Q: The target is a FeoA family protein from Thermodesulfobacteriaceae.

Target sequence: MPKLSKVNLGKRVKVVSVEGPPSVKQRLKEMGITPGVELQIVRIAPLADPVDVEVRGYHLSIRKKEAELIEVEVIG

Starting nanobody sequence: DVQLVESGGGLVQPGGSLRLSCAASGFTSSIKLMSWFRQAPGKEREFIGAIDLFLDMTYYADSEKGRFTISRDNSKNTLYLQMNSLRPEDTAVYYCAAGRGGHPKRPSSYDYWGQGTLVTVSS

Here is the predicted structure of the unmutated complex.
Amino acid sequence: MPKLSKVNLGKRVKVVSVEGPPSVKQRLKEMGITPGVELQIVRIAPLADPVDVEVRGYHLSIRKKEAELIEVEVIG
Amino acid sequence: DVQLVESGGGLVQPGGSLRLSCAASGFTSSIKLMSWFRQAPGKEREFIGAIDLFLDMTYYADSEKGRFTISRDNSKNTLYLQMNSLRPEDTAVYYCAAGRGGHPKRPSSYDYWGQGTLVTVSS
């Protein structure tokens, strides 16, 4: 399963799991990044940091460090 | 004691830009989230966007991402809202808020609120 940090611009993905320290996992979950959530990659900044995604009608800028913790399934 | 003071509001013409500031003081390490909301006359308080102070991640209401940008200075004591391409419907009182966690969109995630700064967009 690829990490969100490795997914190309324009793809849709579904979150499979979130790795990392419990505090990081908790904050990502509170921001809406939970298993089963669909994301669309809408912008990738220079050096792939940050990555902008659309989540349930919201936009979220995710730093590369955190994007490396989010395991996803590419769905389109 | 946590205090939030907004500034930078005023009258601006449609299509113009404005930067709001929120001076924060008294934060404890438990404060994880800062945000901007707005409230137009007769409307419910509307979420604009937030920054997670722990992850340094930003979260925006879908309709606002392209026009509004949230940032903070290196001292982490001031939150900014840069507003571009302003429209009359952006007229509202803009509030800064801070909280210990929870979902950024929910007002209940925020324990502390500023007094607000008025933005009027009119020709």

A: All structures and binding effects here are computed predictions, not measurements.

Q: What does mutating the binder's leucine 55 to isoleucine, in CDR2, do?

A: It is predicted to stabilize the complex greatly. The starting design has no reliable placement, whereas this variant docks with Ile55 against the target's helical residues Arg27, Leu28 and Glu66. Branching nearer the backbone may fit this surface better. The variant becomes the template for further mutations.

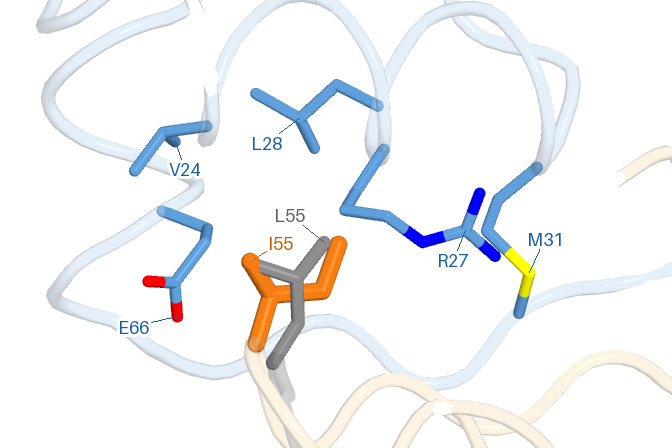
Leucine 55 to isoleucine, with the old side chain gray, the new one orange, and target residues including Arg27, Leu28 and Glu66 blue. Here and below, any dashes link polar atoms that lie close in one sampled model; the discussion ignores those that don't recur across predictions.

Q: What about phenylalanine 54 to leucine with tyrosine 59 to valine, both in CDR2?

A: Together they are predicted to stabilize the complex, and both enter the template. Leu54 keeps the contacts with target Ser23, Val24 and Arg27, and Val59 those with Met31, Tyr58 and Leu60. Binder Ile55 gains target Val24, and binder Lys105 reaches target Tyr58. Meanwhile, binder Asp56 loses its salt bridge to target Arg63, and binder Met57 leaves target Leu28. Smaller aliphatic side chains may seat better, though neither mutation can be credited alone.

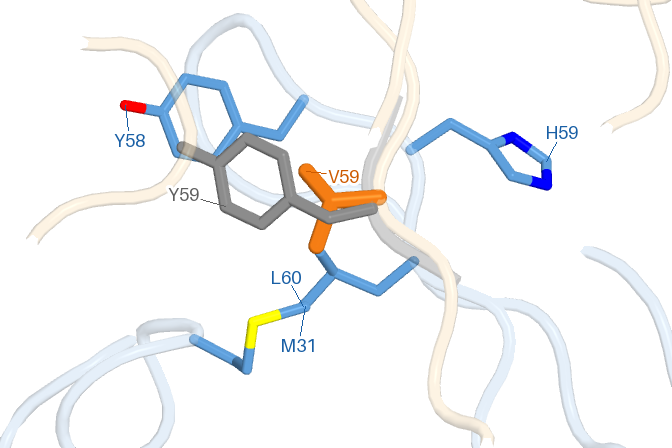
Tyrosine 59 to valine, beside target Met31, Tyr58, His59 and Leu60.

Q: And proline 104 to tyrosine with arginine 106 to tyrosine, in CDR3?

A: This pair is predicted to stabilize the complex and is carried forward. Pro104 touches only target Met31, while Tyr104 adds target Tyr58, which the binder's framework Phe47 now meets too. Position 106 makes no lasting contact either way. Aromatic packing is a plausible cause, but the mutations are not separated here.

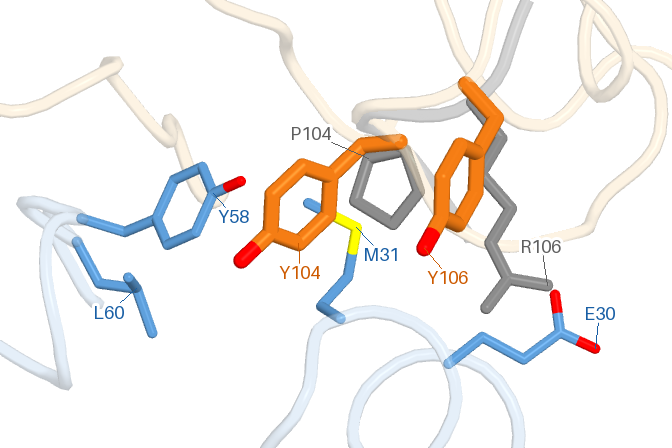
Proline 104 to tyrosine and arginine 106 to tyrosine, with target Glu30, Met31, Tyr58 and Leu60.

Q: How does valine 59 to asparagine fare?

A: It is predicted to destabilize the complex severely, so the template stays. Val59 rests on target Met31, Tyr58 and Leu60, and with asparagine no dependable docking emerges. A polar amide probably suits that hydrophobic patch poorly.

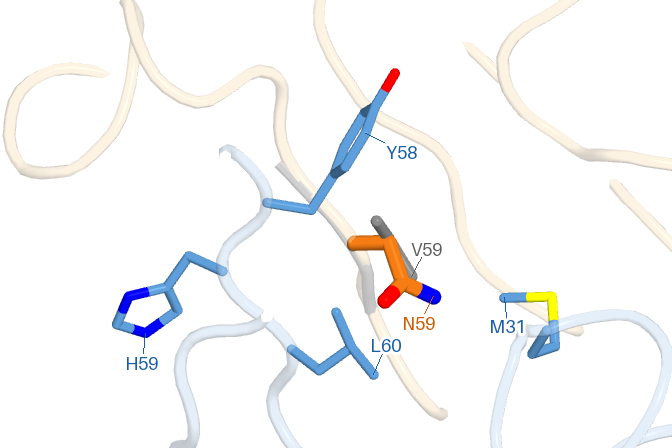
Valine 59 to asparagine, overlaid on the template's pose near target Met31, Tyr58 and Leu60.

Q: What about leucine 33 to lysine, in CDR1?

A: Strong destabilization is predicted. Leu33 lies against target Met31, whereas Lys33 only grazes target Arg27. Binder Asp52 also loses Met31, although binder Lys105 gains a hydrogen bond to target Tyr58. The likely cost is trading nonpolar packing for a positive charge near an arginine.

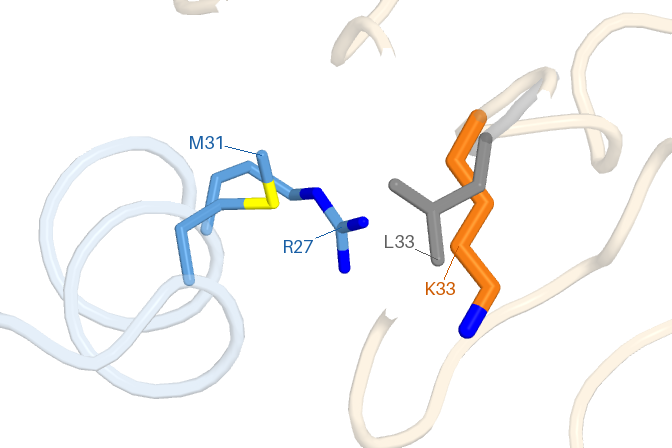
Leucine 33 to lysine, beside target Arg27 and Met31.

Q: And leucine 54 to phenylalanine with tyrosine 104 to proline?

A: These reversions are predicted to destabilize the complex. Phe54 meets the same target residues as leucine, and binder Asp56 regains its salt bridge to target Arg63, but Pro104 gives up target Tyr58. That fits a useful role for Tyr104 without isolating it.

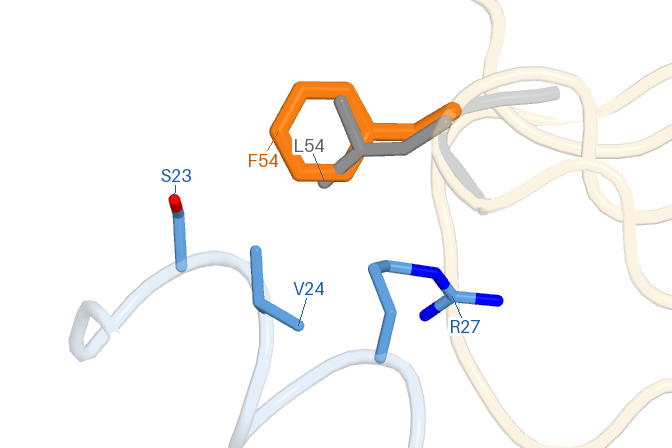
Leucine 54 to phenylalanine, beside target Ser23, Val24 and Arg27.

Q: What does aspartate 52 to glutamate do in CDR2?

A: The prediction is a less stable complex. Both acids touch target Met31 and form a salt bridge with Arg27, and the variant adds the bridge from binder Asp56 to target Arg63. The contacts do not explain the decline.

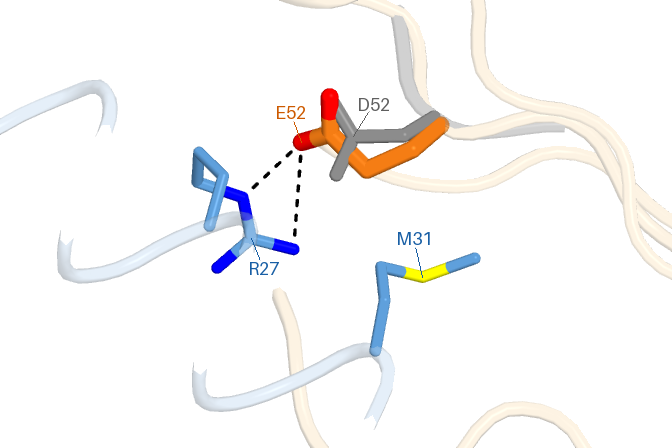
Aspartate 52 to glutamate, beside target Arg27 and Met31.

Q: How about lysine 32 to tryptophan in CDR1, with methionine 57 to isoleucine in CDR2?

A: They are predicted to destabilize the complex greatly, leaving its arrangement uncertain. In the template, Lys32 lies along target Arg27, and Met57 reaches target Met31, Ile33, Leu60 and Ile62. A bulky ring or a shorter, branched chain might fit poorly; either could be responsible.

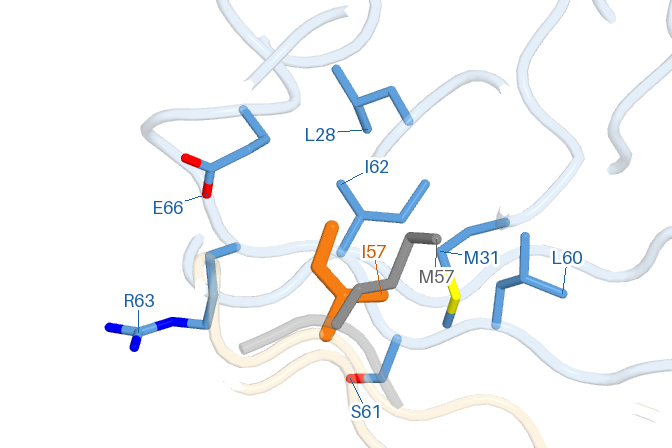
Methionine 57 to isoleucine, overlaid on the template's pose near target Met31, Leu60 and Ile62.

Q: What if aspartate 52 to glutamate comes with glycine 102 to isoleucine, in CDR3?

A: A large destabilization is predicted. Glu52 keeps its salt bridge, but Ile102 merely brushes target Glu30, where Gly102 makes a backbone hydrogen bond. Binder Tyr104 also loses target Tyr58. Since Glu52 alone costs less, replacing the glycine probably adds harm, perhaps by reshaping the loop.

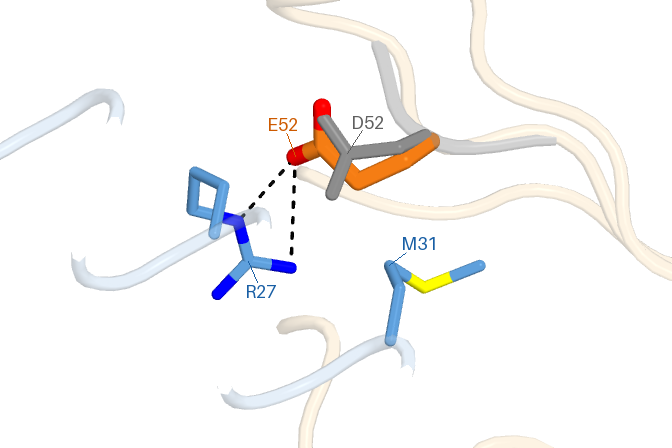
Aspartate 52 to glutamate, with target Arg27 and Met31.

Q: And lysine 32 to tyrosine with threonine 58 to leucine, in CDR1 and CDR2?

A: This variant is predicted to destabilize the complex sharply, and it finds no convincing placement. The template's Lys32 touches target Arg27, while its Thr58 pairs backbone to backbone with Ser61 on a target strand. Leucine could in principle keep that bond, so the bond alone offers no explanation.

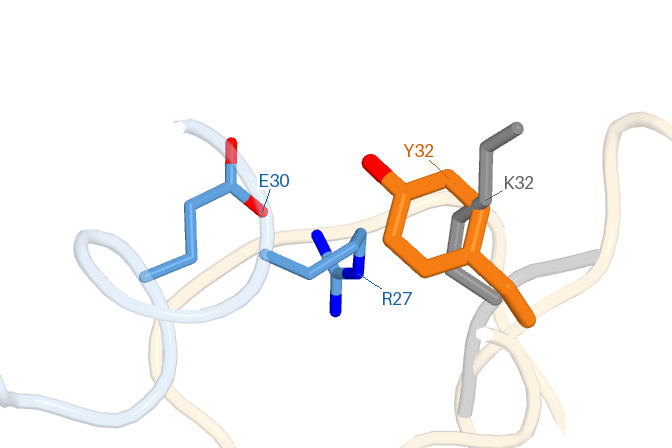
Lysine 32 to tyrosine, overlaid on the template's pose near target Arg27 and Glu30.

Q: What about isoleucine 55 to arginine with methionine 57 to valine?

A: The complex is predicted to be far less stable, with no reliable docking. Arg55 would bring positive charge near target Arg27, where isoleucine packs. Valine may also be too short for the hydrophobic patch that binder Met57 covers.

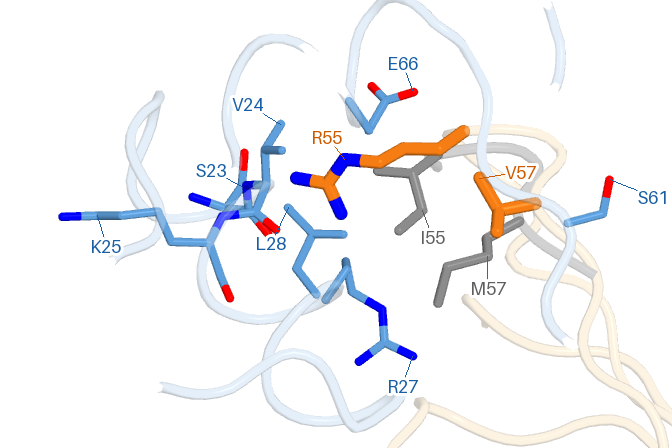
Isoleucine 55 to arginine and methionine 57 to valine, overlaid on the template's pose near target Arg27, Leu28 and Glu66.

Q: How do glycine 101 to tyrosine and glycine 102 to aspartate fare in CDR3?

A: They are predicted to destabilize the complex strongly. Gly101 only skims target Glu30, whereas Tyr101 lies against Arg27, Glu30 and Met31. However, Asp102 loses the backbone hydrogen bond to target Glu30, and binder Tyr104 loses target Tyr58. Charge repulsion or an altered loop shape may outweigh the added packing.

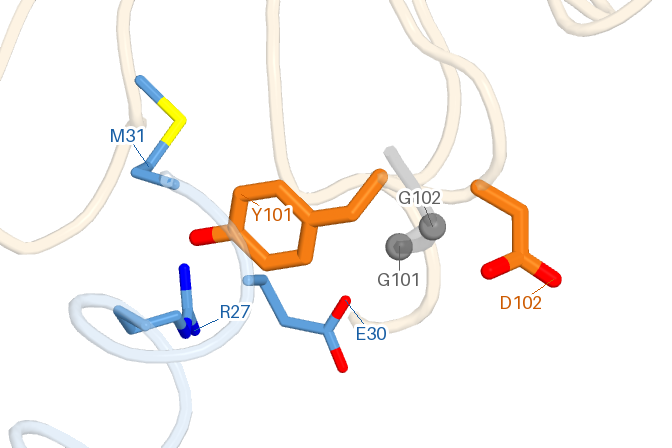
Glycine 101 to tyrosine and glycine 102 to aspartate, beside target Arg27, Glu30 and Met31.

Q: And isoleucine 55 to histidine with methionine 57 to isoleucine?

A: Severe destabilization is predicted, and the binder's placement becomes unclear. Histidine puts a polar ring where Ile55 meets target Leu28, and isoleucine lacks methionine's flexible reach toward target Leu60 and Ile62. Either might disrupt the packing.

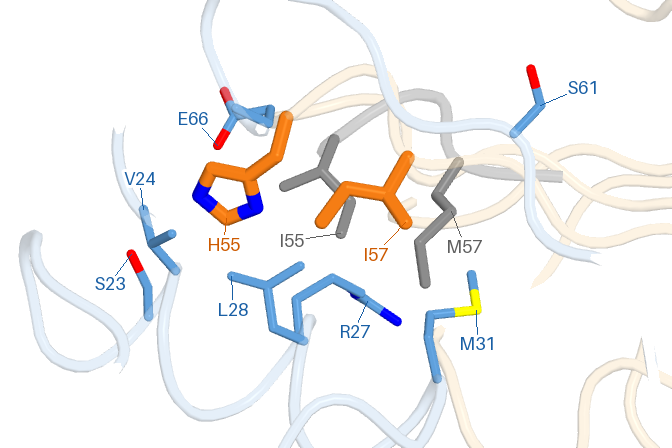
Isoleucine 55 to histidine and methionine 57 to isoleucine, near target Arg27, Leu28, Met31 and Glu66.

Q: What does valine 59 to isoleucine do?

A: It is predicted to destabilize the complex. Ile59 still touches target Met31, Tyr58 and Leu60, so the contacts give no clear reason. The extra carbon may crowd the site.

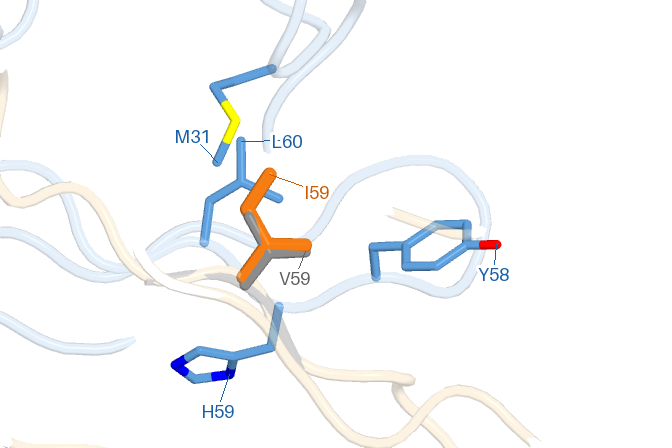
Valine 59 to isoleucine, beside target Met31, Tyr58 and Leu60.

Q: And glycine 101 to proline?

A: A much less stable complex is predicted. Pro101 meets target Arg27 instead of skimming Glu30, but binder Gly102 loses its hydrogen bond to target Glu30, and binder Leu54 leaves target Val24. Proline's ring probably restricts a backbone shape that glycine allows.

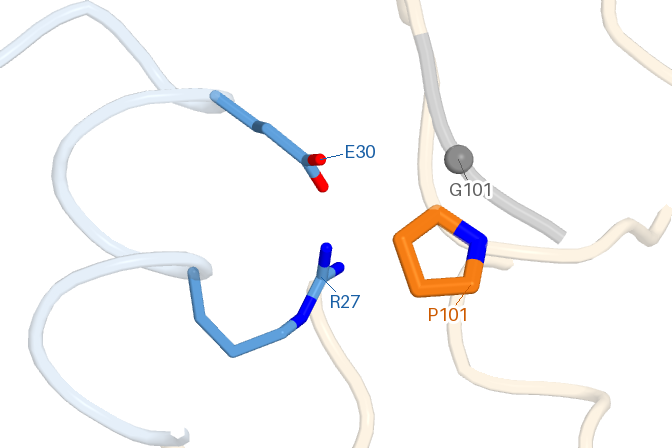
Glycine 101 to proline, beside target Arg27 and Glu30.

Q: What about lysine 32 to tyrosine alone?

A: By itself it is predicted to destabilize the complex greatly, with no trustworthy docking. Lysine's slender chain may fit along target Arg27 where a ring cannot. This mutation could account for the result of its pairing with Leu58, leaving that leucine's effect unknown.

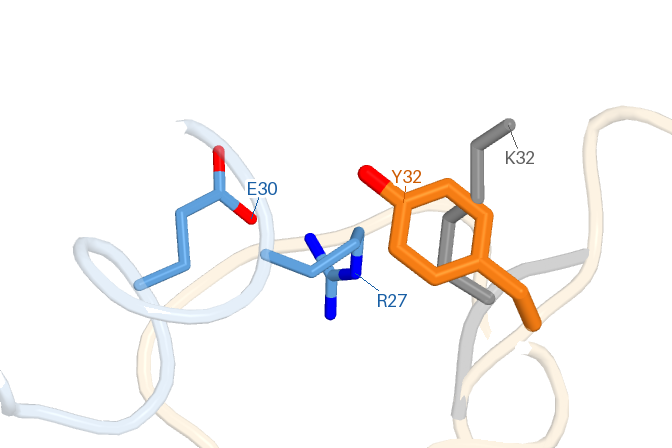
Lysine 32 to tyrosine, laid onto the template's pose beside target Arg27 and Glu30.

Q: And leucine 54 to phenylalanine with valine 59 to tyrosine?

A: The pair is predicted to destabilize the complex heavily, and no clear placement remains. Rings may crowd the sites around target Val24 and Leu60 that leucine and valine occupy. Yet both rings are present in a docked variant before the CDR3 mutations, so their cost seems to depend on context.

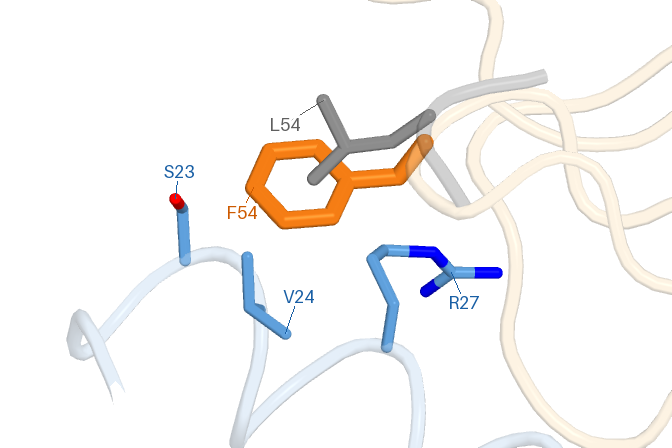
Leucine 54 to phenylalanine, overlaid on the template's pose near target Ser23, Val24 and Arg27.

Q: Which design comes out best overall?

A: The template carrying Leu54, Ile55, Val59, Tyr104 and Tyr106. It has a confidently modelled interface and is predicted to form a far more stable complex than the starting design.

Final sequence: DVQLVESGGGLVQPGGSLRLSCAASGFTSSIKLMSWFRQAPGKEREFIGAIDLLIDMTVYADSEKGRFTISRDNSKNTLYLQMNSLRPEDTAVYYCAAGRGGHYKYPSSYDYWGQGTLVTVSS

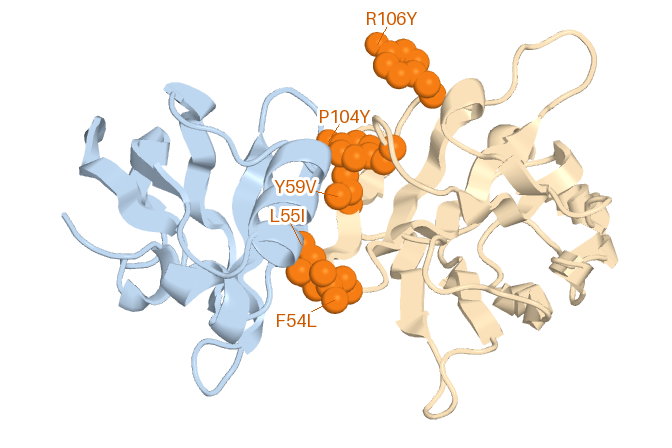
The final complex, with the target pale blue, the binder pale orange and side chains that differ from the start as orange spheres.

Q: What does this target want from a binder?

A: The predictions favor closely fitted nonpolar side chains in CDR2: Leu54 and Ile55 against the target helix bearing Arg27, with flexible Met57 and compact Val59 over target Met31 and Leu60. Binder Leu33 and aromatic Tyr104 also cover Met31, while binder Phe47, Tyr104 and Lys105 gather around target Tyr58.

Target Arg27 is best met by the binder's short, acidic Asp52 and slender Lys32. Backbone hydrogen bonds join binder Thr58, Tyr60 and Asp62 to target Ser61, His59 and Gly57, and binder Gly102 to target Glu30.

The predictions favor keeping both glycines at binder positions 101 and 102, and avoiding rings at 32, lysine at 33, a longer acid at 52, and polar or larger residues at 59. Polar residues at 55 and branched ones at 57 also look unfavorable, though they appear only in paired mutations.